Student: How does this 63-residue minibinder sit on its target, an HTH LytTR-type domain-containing protein from Bacillota?

Starting design: VSDDDEFYNIRYLVEVIDPEGEVIIRVEGPSLEDLKMVDLQFEYRQEYPDHDVRFKVIRTPKQ

Target: MKVYIEKGKSEETEVYVYYKKMDKETKDLIDYVNQRIQTVVGYQNDRIHRILIKDIYYIEYVDEKTFLYLDHDVYLSHKKLYEWEKLLEESSFIRINKSTILNIHYLKSVRPLLSGRMEAKLMNGEHLIINRHYLSAFKKKFGL

The two are predicted to dock like this:
Amino acid sequence: MKVYIEKGKSEETEVYVYYKKMDKETKDLIDYVNQRIQTVVGYQNDRIHRILIKDIYYIEYVDEKTFLYLDHDVYLSHKKLYEWEKLLEESSFIRINKSTILNIHYLKSVRPLLSGRMEAKLMNGEHLIINRHYLSAFKKKFGL
Amino acid sequence: VSDDDEFYNIRYLVEVIDPEGEVIIRVEGPSLEDLKMVDLQFEYRQEYPDHDVRFKVIRTPKQ
Repeated sequence: MKVYIEKGKSEETEVYVYYKKMDKETKDLIDYVNQRIQTVVGYQNDRIHRILIKDIYYIEYVDEKTFLYLDHDVYLSHKKLYEWEKLLEESSFIRINKSTILNIHYLKSVRPLLSGRMEAKLMNGEHLIINRHYLSAFKKKFGL
Repeated sequence: VSDDDEFYNIRYLVEVIDPEGEVIIRVEGPSLEDLKMVDLQFEYRQEYPDHDVRFKVIRTPKQ
């Protein structure tokens, strides 16, 4: 991969991606850039907050509601998990069990558990369970 | 009930931390919804604008 760096005239930094074939490395680069500029909405006390996609560690369905978990913050989402899965298709986010979508950018390590499950350790010290049903897709995205 | 419940007892925590790093308020419980933890984090930020208000999930392995 070659990198070209030039000082532009715009106050806004511009990113151009030139590629012959859309491979995993190129997709990962585009996703990384997009997550730093794209926002979604989350709710606290019925107020709307804009949240950078890059700041979301995982999305979980619990207590009949969907929540966005950041490093030290939690927001309510009005989207269901399947809507999040569709929106975040082709990104570092992947469904890891029936209740959770993980951003693998924050995945530190994994270890096997009984019954074909895995434990995911996040960079903030949290642990999540990767269910057997989702394990094949997870391994493909993570590169196992 | 999630797959996490099979392996962990799960609790949720909101802390209010003063500018000197001291935790002055700690609210912990087993349910986000029953304690309105999302709203509580927002409310503490309004009440303590110079404090750090942090949310955490605590997972303790089942015995």

Tutor: The binder's second helix lies across the target's strands around Phe67 and Val74. Its third strand makes a backbone hydrogen bond with target His72, and its first helix reaches target Arg117 and Ile129. All structures and binding effects here are computed, not measured.

Student: With that design as the reference, what does D34L do? Binder Asp34, in the second helix, has no stable target contact.

Tutor: The mutant ranks far higher and becomes the reference. Leu34 packs against target Val62 and Phe67, and binder Leu35 gains target Leu76, though a few contacts elsewhere lapse. This nonpolar patch probably suits leucine better than a carboxylate, which is costly to bury.

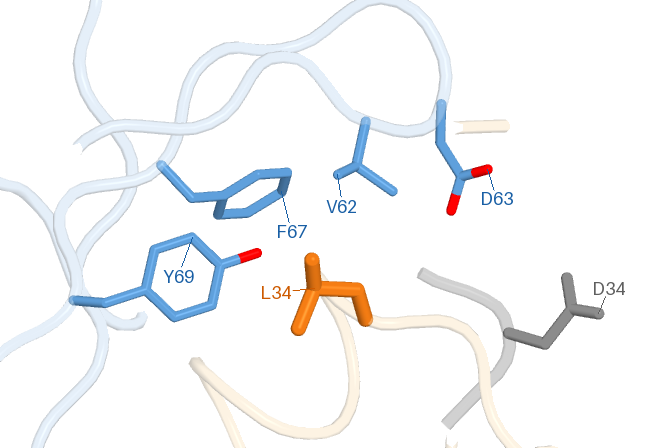
D34L beside target Val62 and Phe67, with the old side chain gray, the new one orange and target residues blue. Each close-up shows one of several predicted models, with close polar atoms joined by dashes; some don't hold up in repeat predictions, and the text doesn't count them.

Student: What about L34Y, replacing the leucine that meets target Val62 and Phe67?

Tutor: It is strongly disfavored by the calculation, so Leu34 stays. No reliable pose emerges to explain why, though tyrosine may be too bulky or polar here.

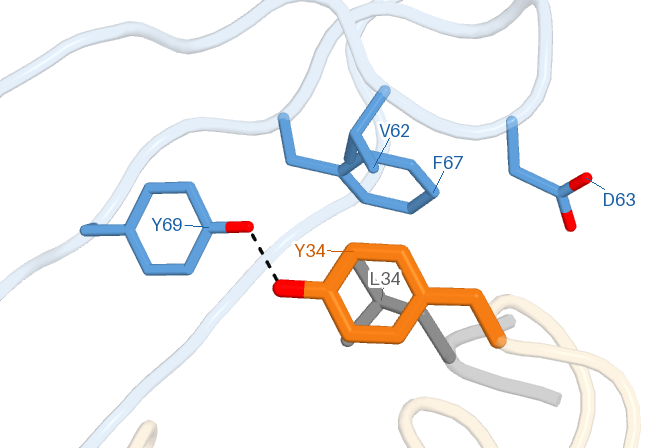
L34Y near target Val62, Asp63, Phe67 and Tyr69.

Student: Binder Phe42, on the same helix, lies against target Gln44, Asn45, Arg47 and His49. How does F42I fare?

Tutor: It is a much poorer predicted binder. Ile42 keeps only Gln44, and binder Leu35 and Val38 lose packing too. The flat ring likely covers a surface that isoleucine cannot span.

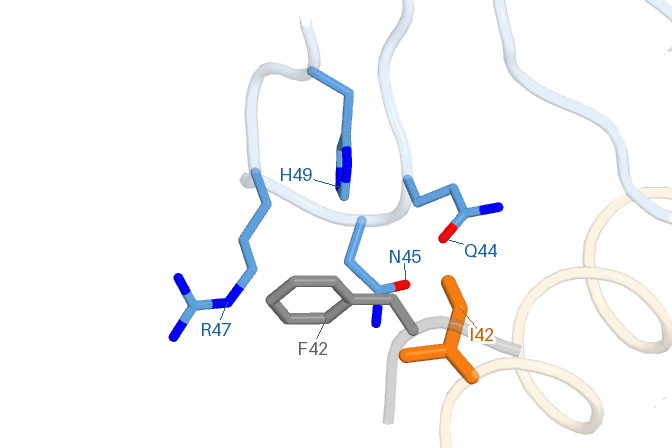
F42I with target Gln44, Asn45, Arg47 and His49.

Student: And F7W? Phe7, in the binder's first helix, rests on target Arg117 and Ile129.

Tutor: The ranking hardly moves, and Phe7 stays. Tryptophan meets the same partners, so its larger ring apparently adds little.

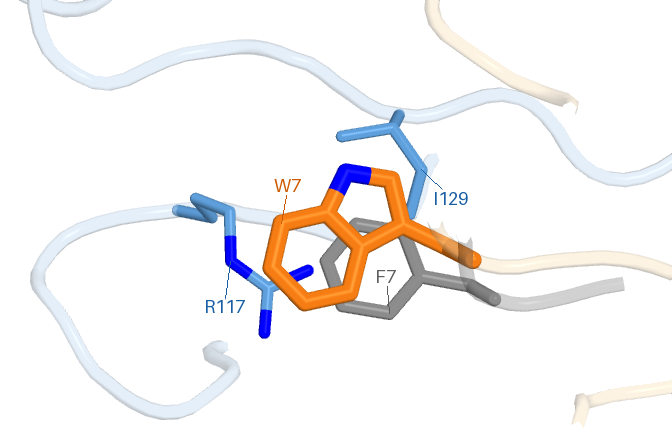
F7W with target Arg117 and Ile129.

Student: E43R reverses a charge on the second helix, where Glu43 grazes target Asn45. What happens?

Tutor: It ranks about level and is not kept. Arg43 hydrogen-bonds to Asn45, perhaps merely replacing a bond to water.

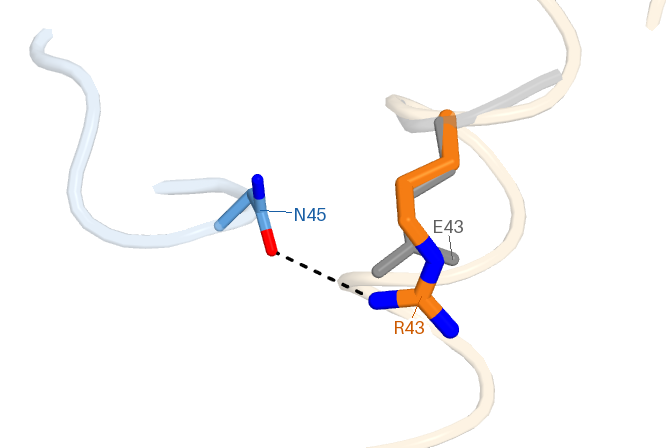
E43R beside target Asn45.

Student: Binder Val38, also on that helix, nestles among target Gln44, Phe67, Val74 and Tyr75. What of V38L?

Tutor: It is predicted to diminish binding sharply. Leu38 retains only Val74, while binder Leu34 and Leu35 each lose some packing. The longer side chain probably fits badly and displaces the helix.

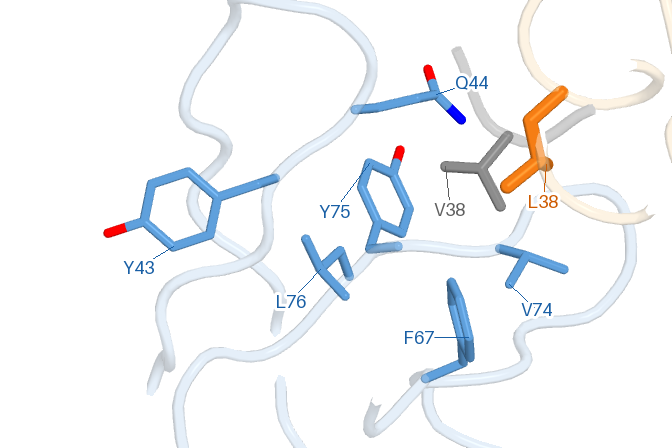
V38L among target Gln44, Phe67, Val74 and Tyr75.

Student: Leu32, in a binder loop, has no lasting target contact in the reference. How about L32S?

Tutor: The calculation favors it, making it the new reference. Ser32 only brushes target Asp63, and binder Val38 loses target Tyr75, so contacts don't explain the gain. A small polar residue may simply suit this loop.

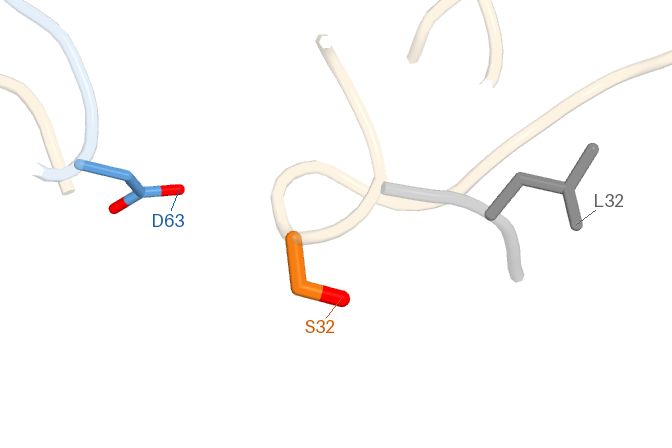
L32S near target Asp63.

Student: What does R54G do? Arg54, in the binder's third strand, leans on target His72.

Tutor: That mutant ranks lower. Gly54 scarcely reaches His72, although binder Val57 gains target Glu126. Lost packing and a more flexible strand could both contribute.

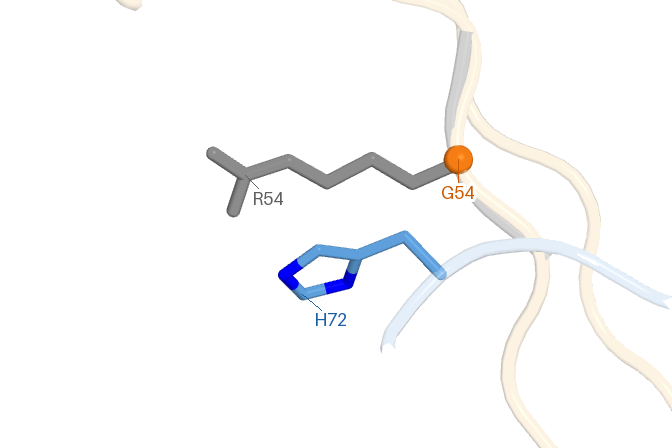
R54G beside target His72.

Student: Asp3, in the binder's first helix, skims target Asn97, Lys98 and Ser99. And D3L?

Tutor: Predicted binding is about the same, so Asp3 remains. Leu3 packs against target Asn97, Ile129 and Asn131, showing that added contact need not raise the rank.

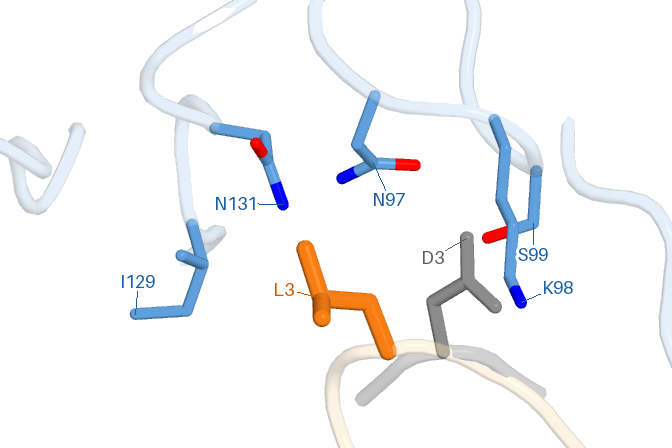
D3L with target Asn97, Ile129 and Asn131.

Student: Back on the second helix, Leu35 touches target Lys65, Phe67 and Leu76. How does L35D compare?

Tutor: It is disfavored by the calculation. Asp35 still meets Phe67 and forms a salt bridge with Lys65, but loses Leu76. The charge pair probably cannot repay placing a carboxylate against nonpolar surface.

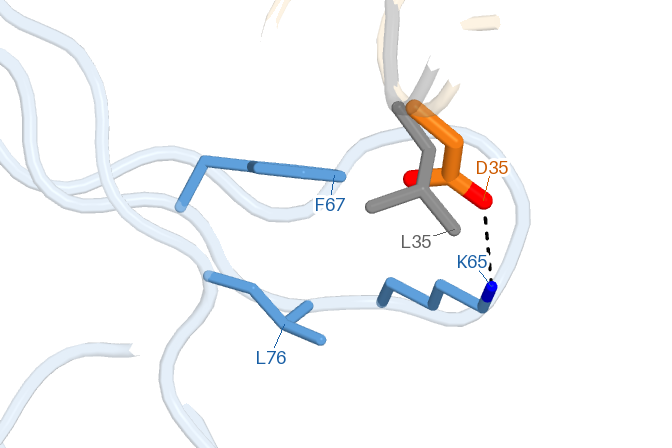
L35D with target Lys65, Phe67 and Leu76.

Student: What about D3G, removing the side chain that skims target Asn97, Lys98 and Ser99?

Tutor: It ranks alongside the reference, which stands. Gly3 has no stable contact, and binder Asp4 is no longer close to the like charge of target Glu60. Position 3 seems tolerant.

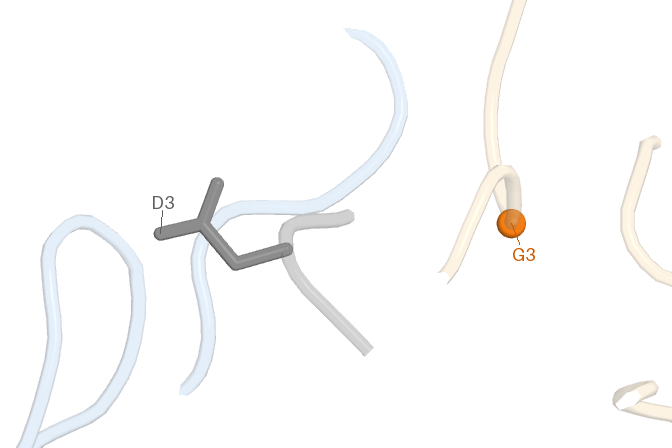
D3G in the binder's first helix, with no target residue near enough to draw.

Student: Arg45, on the binder's second helix, forms a salt bridge with target Asp73. What follows from R45N?

Tutor: Little changes in the ranking, and Arg45 stays. Asn45 loses the bridge, while binder Gln41 gains packing against Asp73, which may compensate.

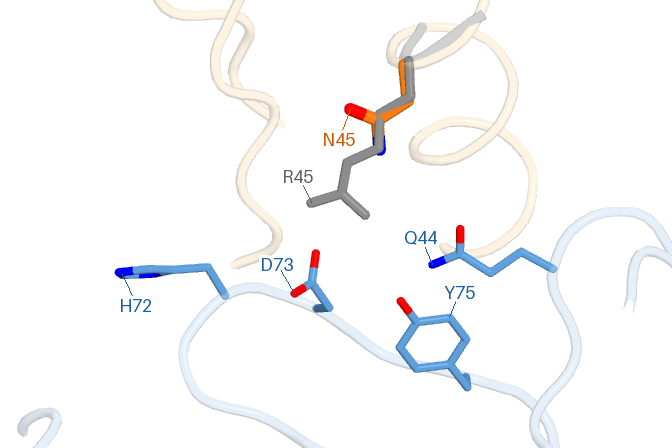
R45N near target Gln44, His72, Asp73 and Tyr75.

Student: And S2A? Ser2, in the binder's opening loop, only grazes target Glu60.

Tutor: The calculation is indifferent, so serine remains. Ala2 makes no lasting contact, suggesting a peripheral position.

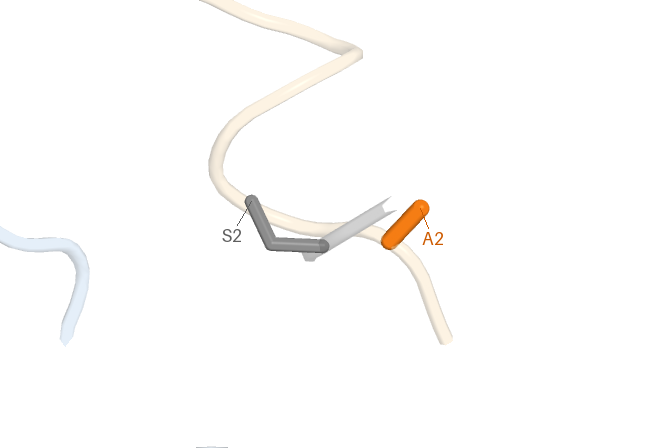
S2A in the binder, with no target residue within drawing range.

Student: Arg59, on the binder's third strand, hydrogen-bonds to target Tyr58 and pairs with Glu60 and Glu126. How does R59S do?

Tutor: It ranks far lower. Ser59 merely brushes target His127. Serine presumably lacks both the reach and the positive charge this acidic patch calls for.

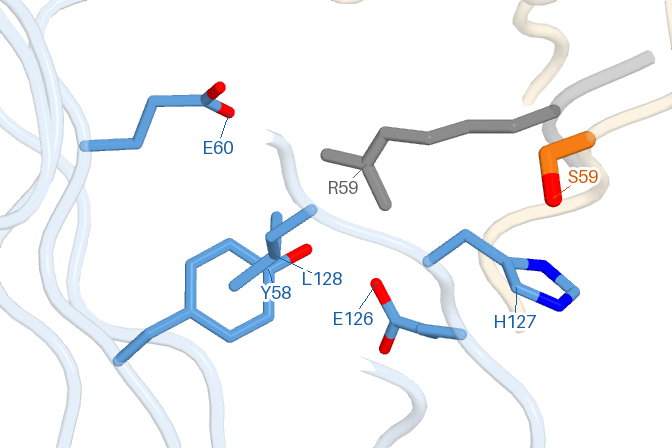
R59S with target Tyr58, Glu60, Glu126 and His127.

Student: Binder Ser32 lightly touches target Asp63. What about S32G?

Tutor: The two rank about equally, and Ser32 stays. Glycine touches Asp63 just as lightly, so the earlier gain may reflect removing leucine more than adding a hydroxyl.

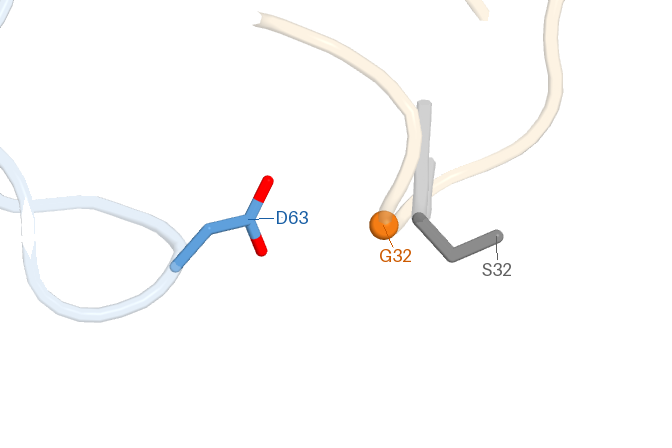
S32G near target Asp63.

Student: Its loop neighbor Ser31 also makes only glancing contact with target Asp63. What does S31R do?

Tutor: It is predicted to boost binding and becomes the reference. Arg31 forms a salt bridge with target Glu60 and lies against Val62. Binder Arg59 gives up its own bridge to Glu60, while binder Asp4 and Val57 gain contacts. Arginine likely suits the site by pairing a charged tip with a nonpolar stem.

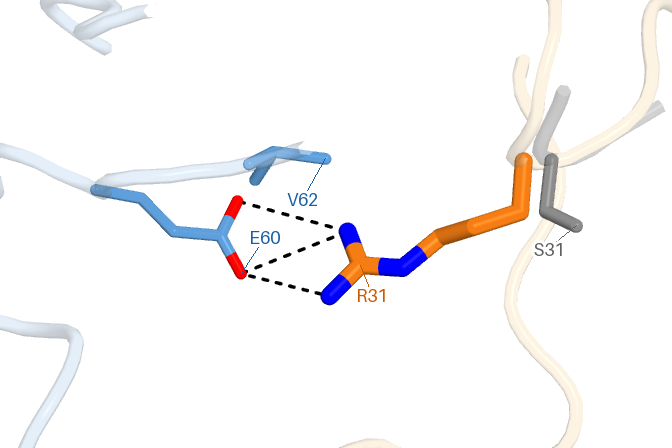
S31R with target Glu60 and Val62.

Student: Gln41, on the binder's second helix, hydrogen-bonds to target Gln44, Asp73 and the His72 backbone. How about Q41Y?

Tutor: This is a poorer predicted binder. Tyr41 keeps a bond to Asp73 and packs against it and target Val74, but loses the other bonds. Contacts also shift elsewhere. Glutamine's amide probably fits this polar network better.

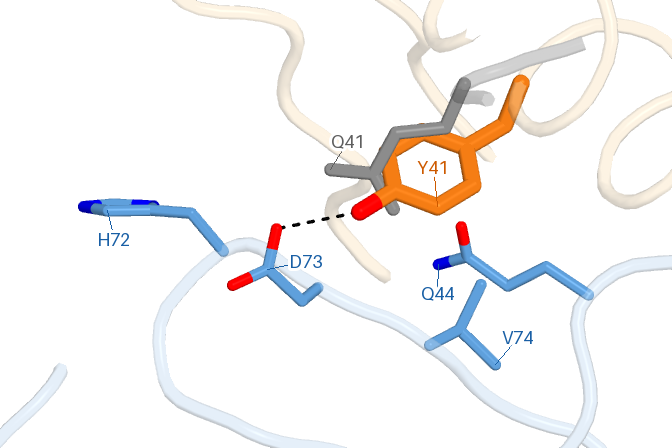
Q41Y among target Gln44, His72, Asp73 and Val74.

Student: Nearby, binder Asp39 rests against target Asn45 and hydrogen-bonds to its backbone. And D39L?

Tutor: The calculation disfavors it heavily. Leu39 hardly meets Asn45, and binder Val38 and Gln41 lose their contacts with target Gln44. The hydrogen bond, which leucine's side chain cannot make, probably helps seat the helix.

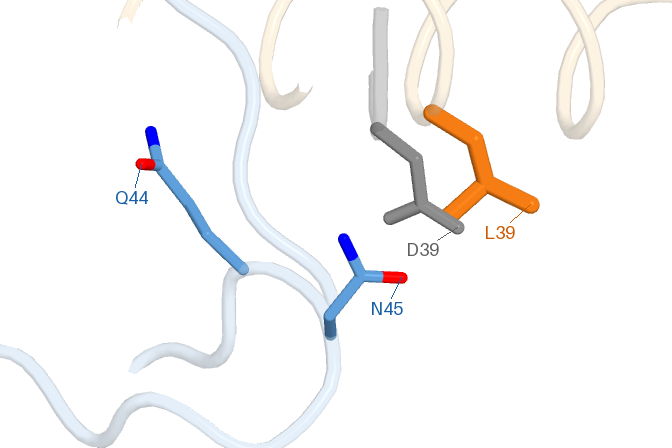
D39L beside target Gln44 and Asn45.

Student: Which design ranks highest overall?

Tutor: The one carrying the substitutions D34L, L32S and S31R, a far better predicted binder than the start.

Final design: VSDDDEFYNIRYLVEVIDPEGEVIIRVEGPRSELLKMVDLQFEYRQEYPDHDVRFKVIRTPKQ

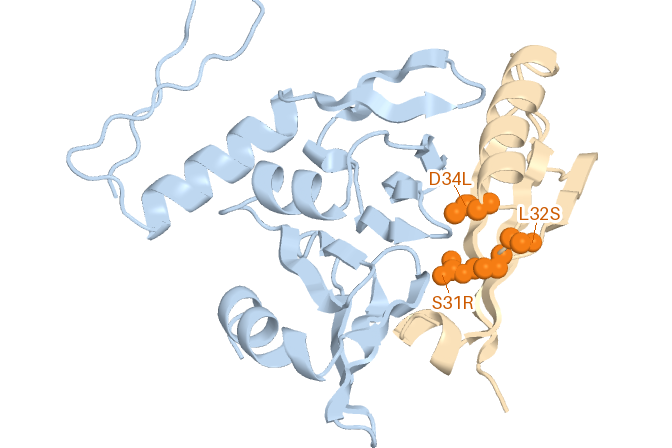
The final complex, with the target pale blue, the binder pale orange and the side chains changed by S31R, L32S and D34L as orange spheres.

Student: So what does this target want from a binder?

Tutor: The predictions favor a second helix with closely fitted nonpolar side chains: Leu34, Leu35 and the smaller Val38 around target Phe67, and aromatic Phe42 against target Arg47 and His49. Beside them, they favor hydrogen bonding from binder Asp39 and Gln41. Binder Arg31 and Arg59 supply long, positive side chains for target Glu60 and Glu126, and binder Arg54 supplies packing against target His72. A small residue is preferred at binder position 32, while positions 2, 3, 7, 43 and 45 tolerate the substitutions tried.

The predictions argue against extra bulk at 34 or 38, negative charge at 34 or 35, trimming the side chains at 42, 54 or 59, and trading the hydrogen bonds at 39 or 41 for a more hydrophobic side chain.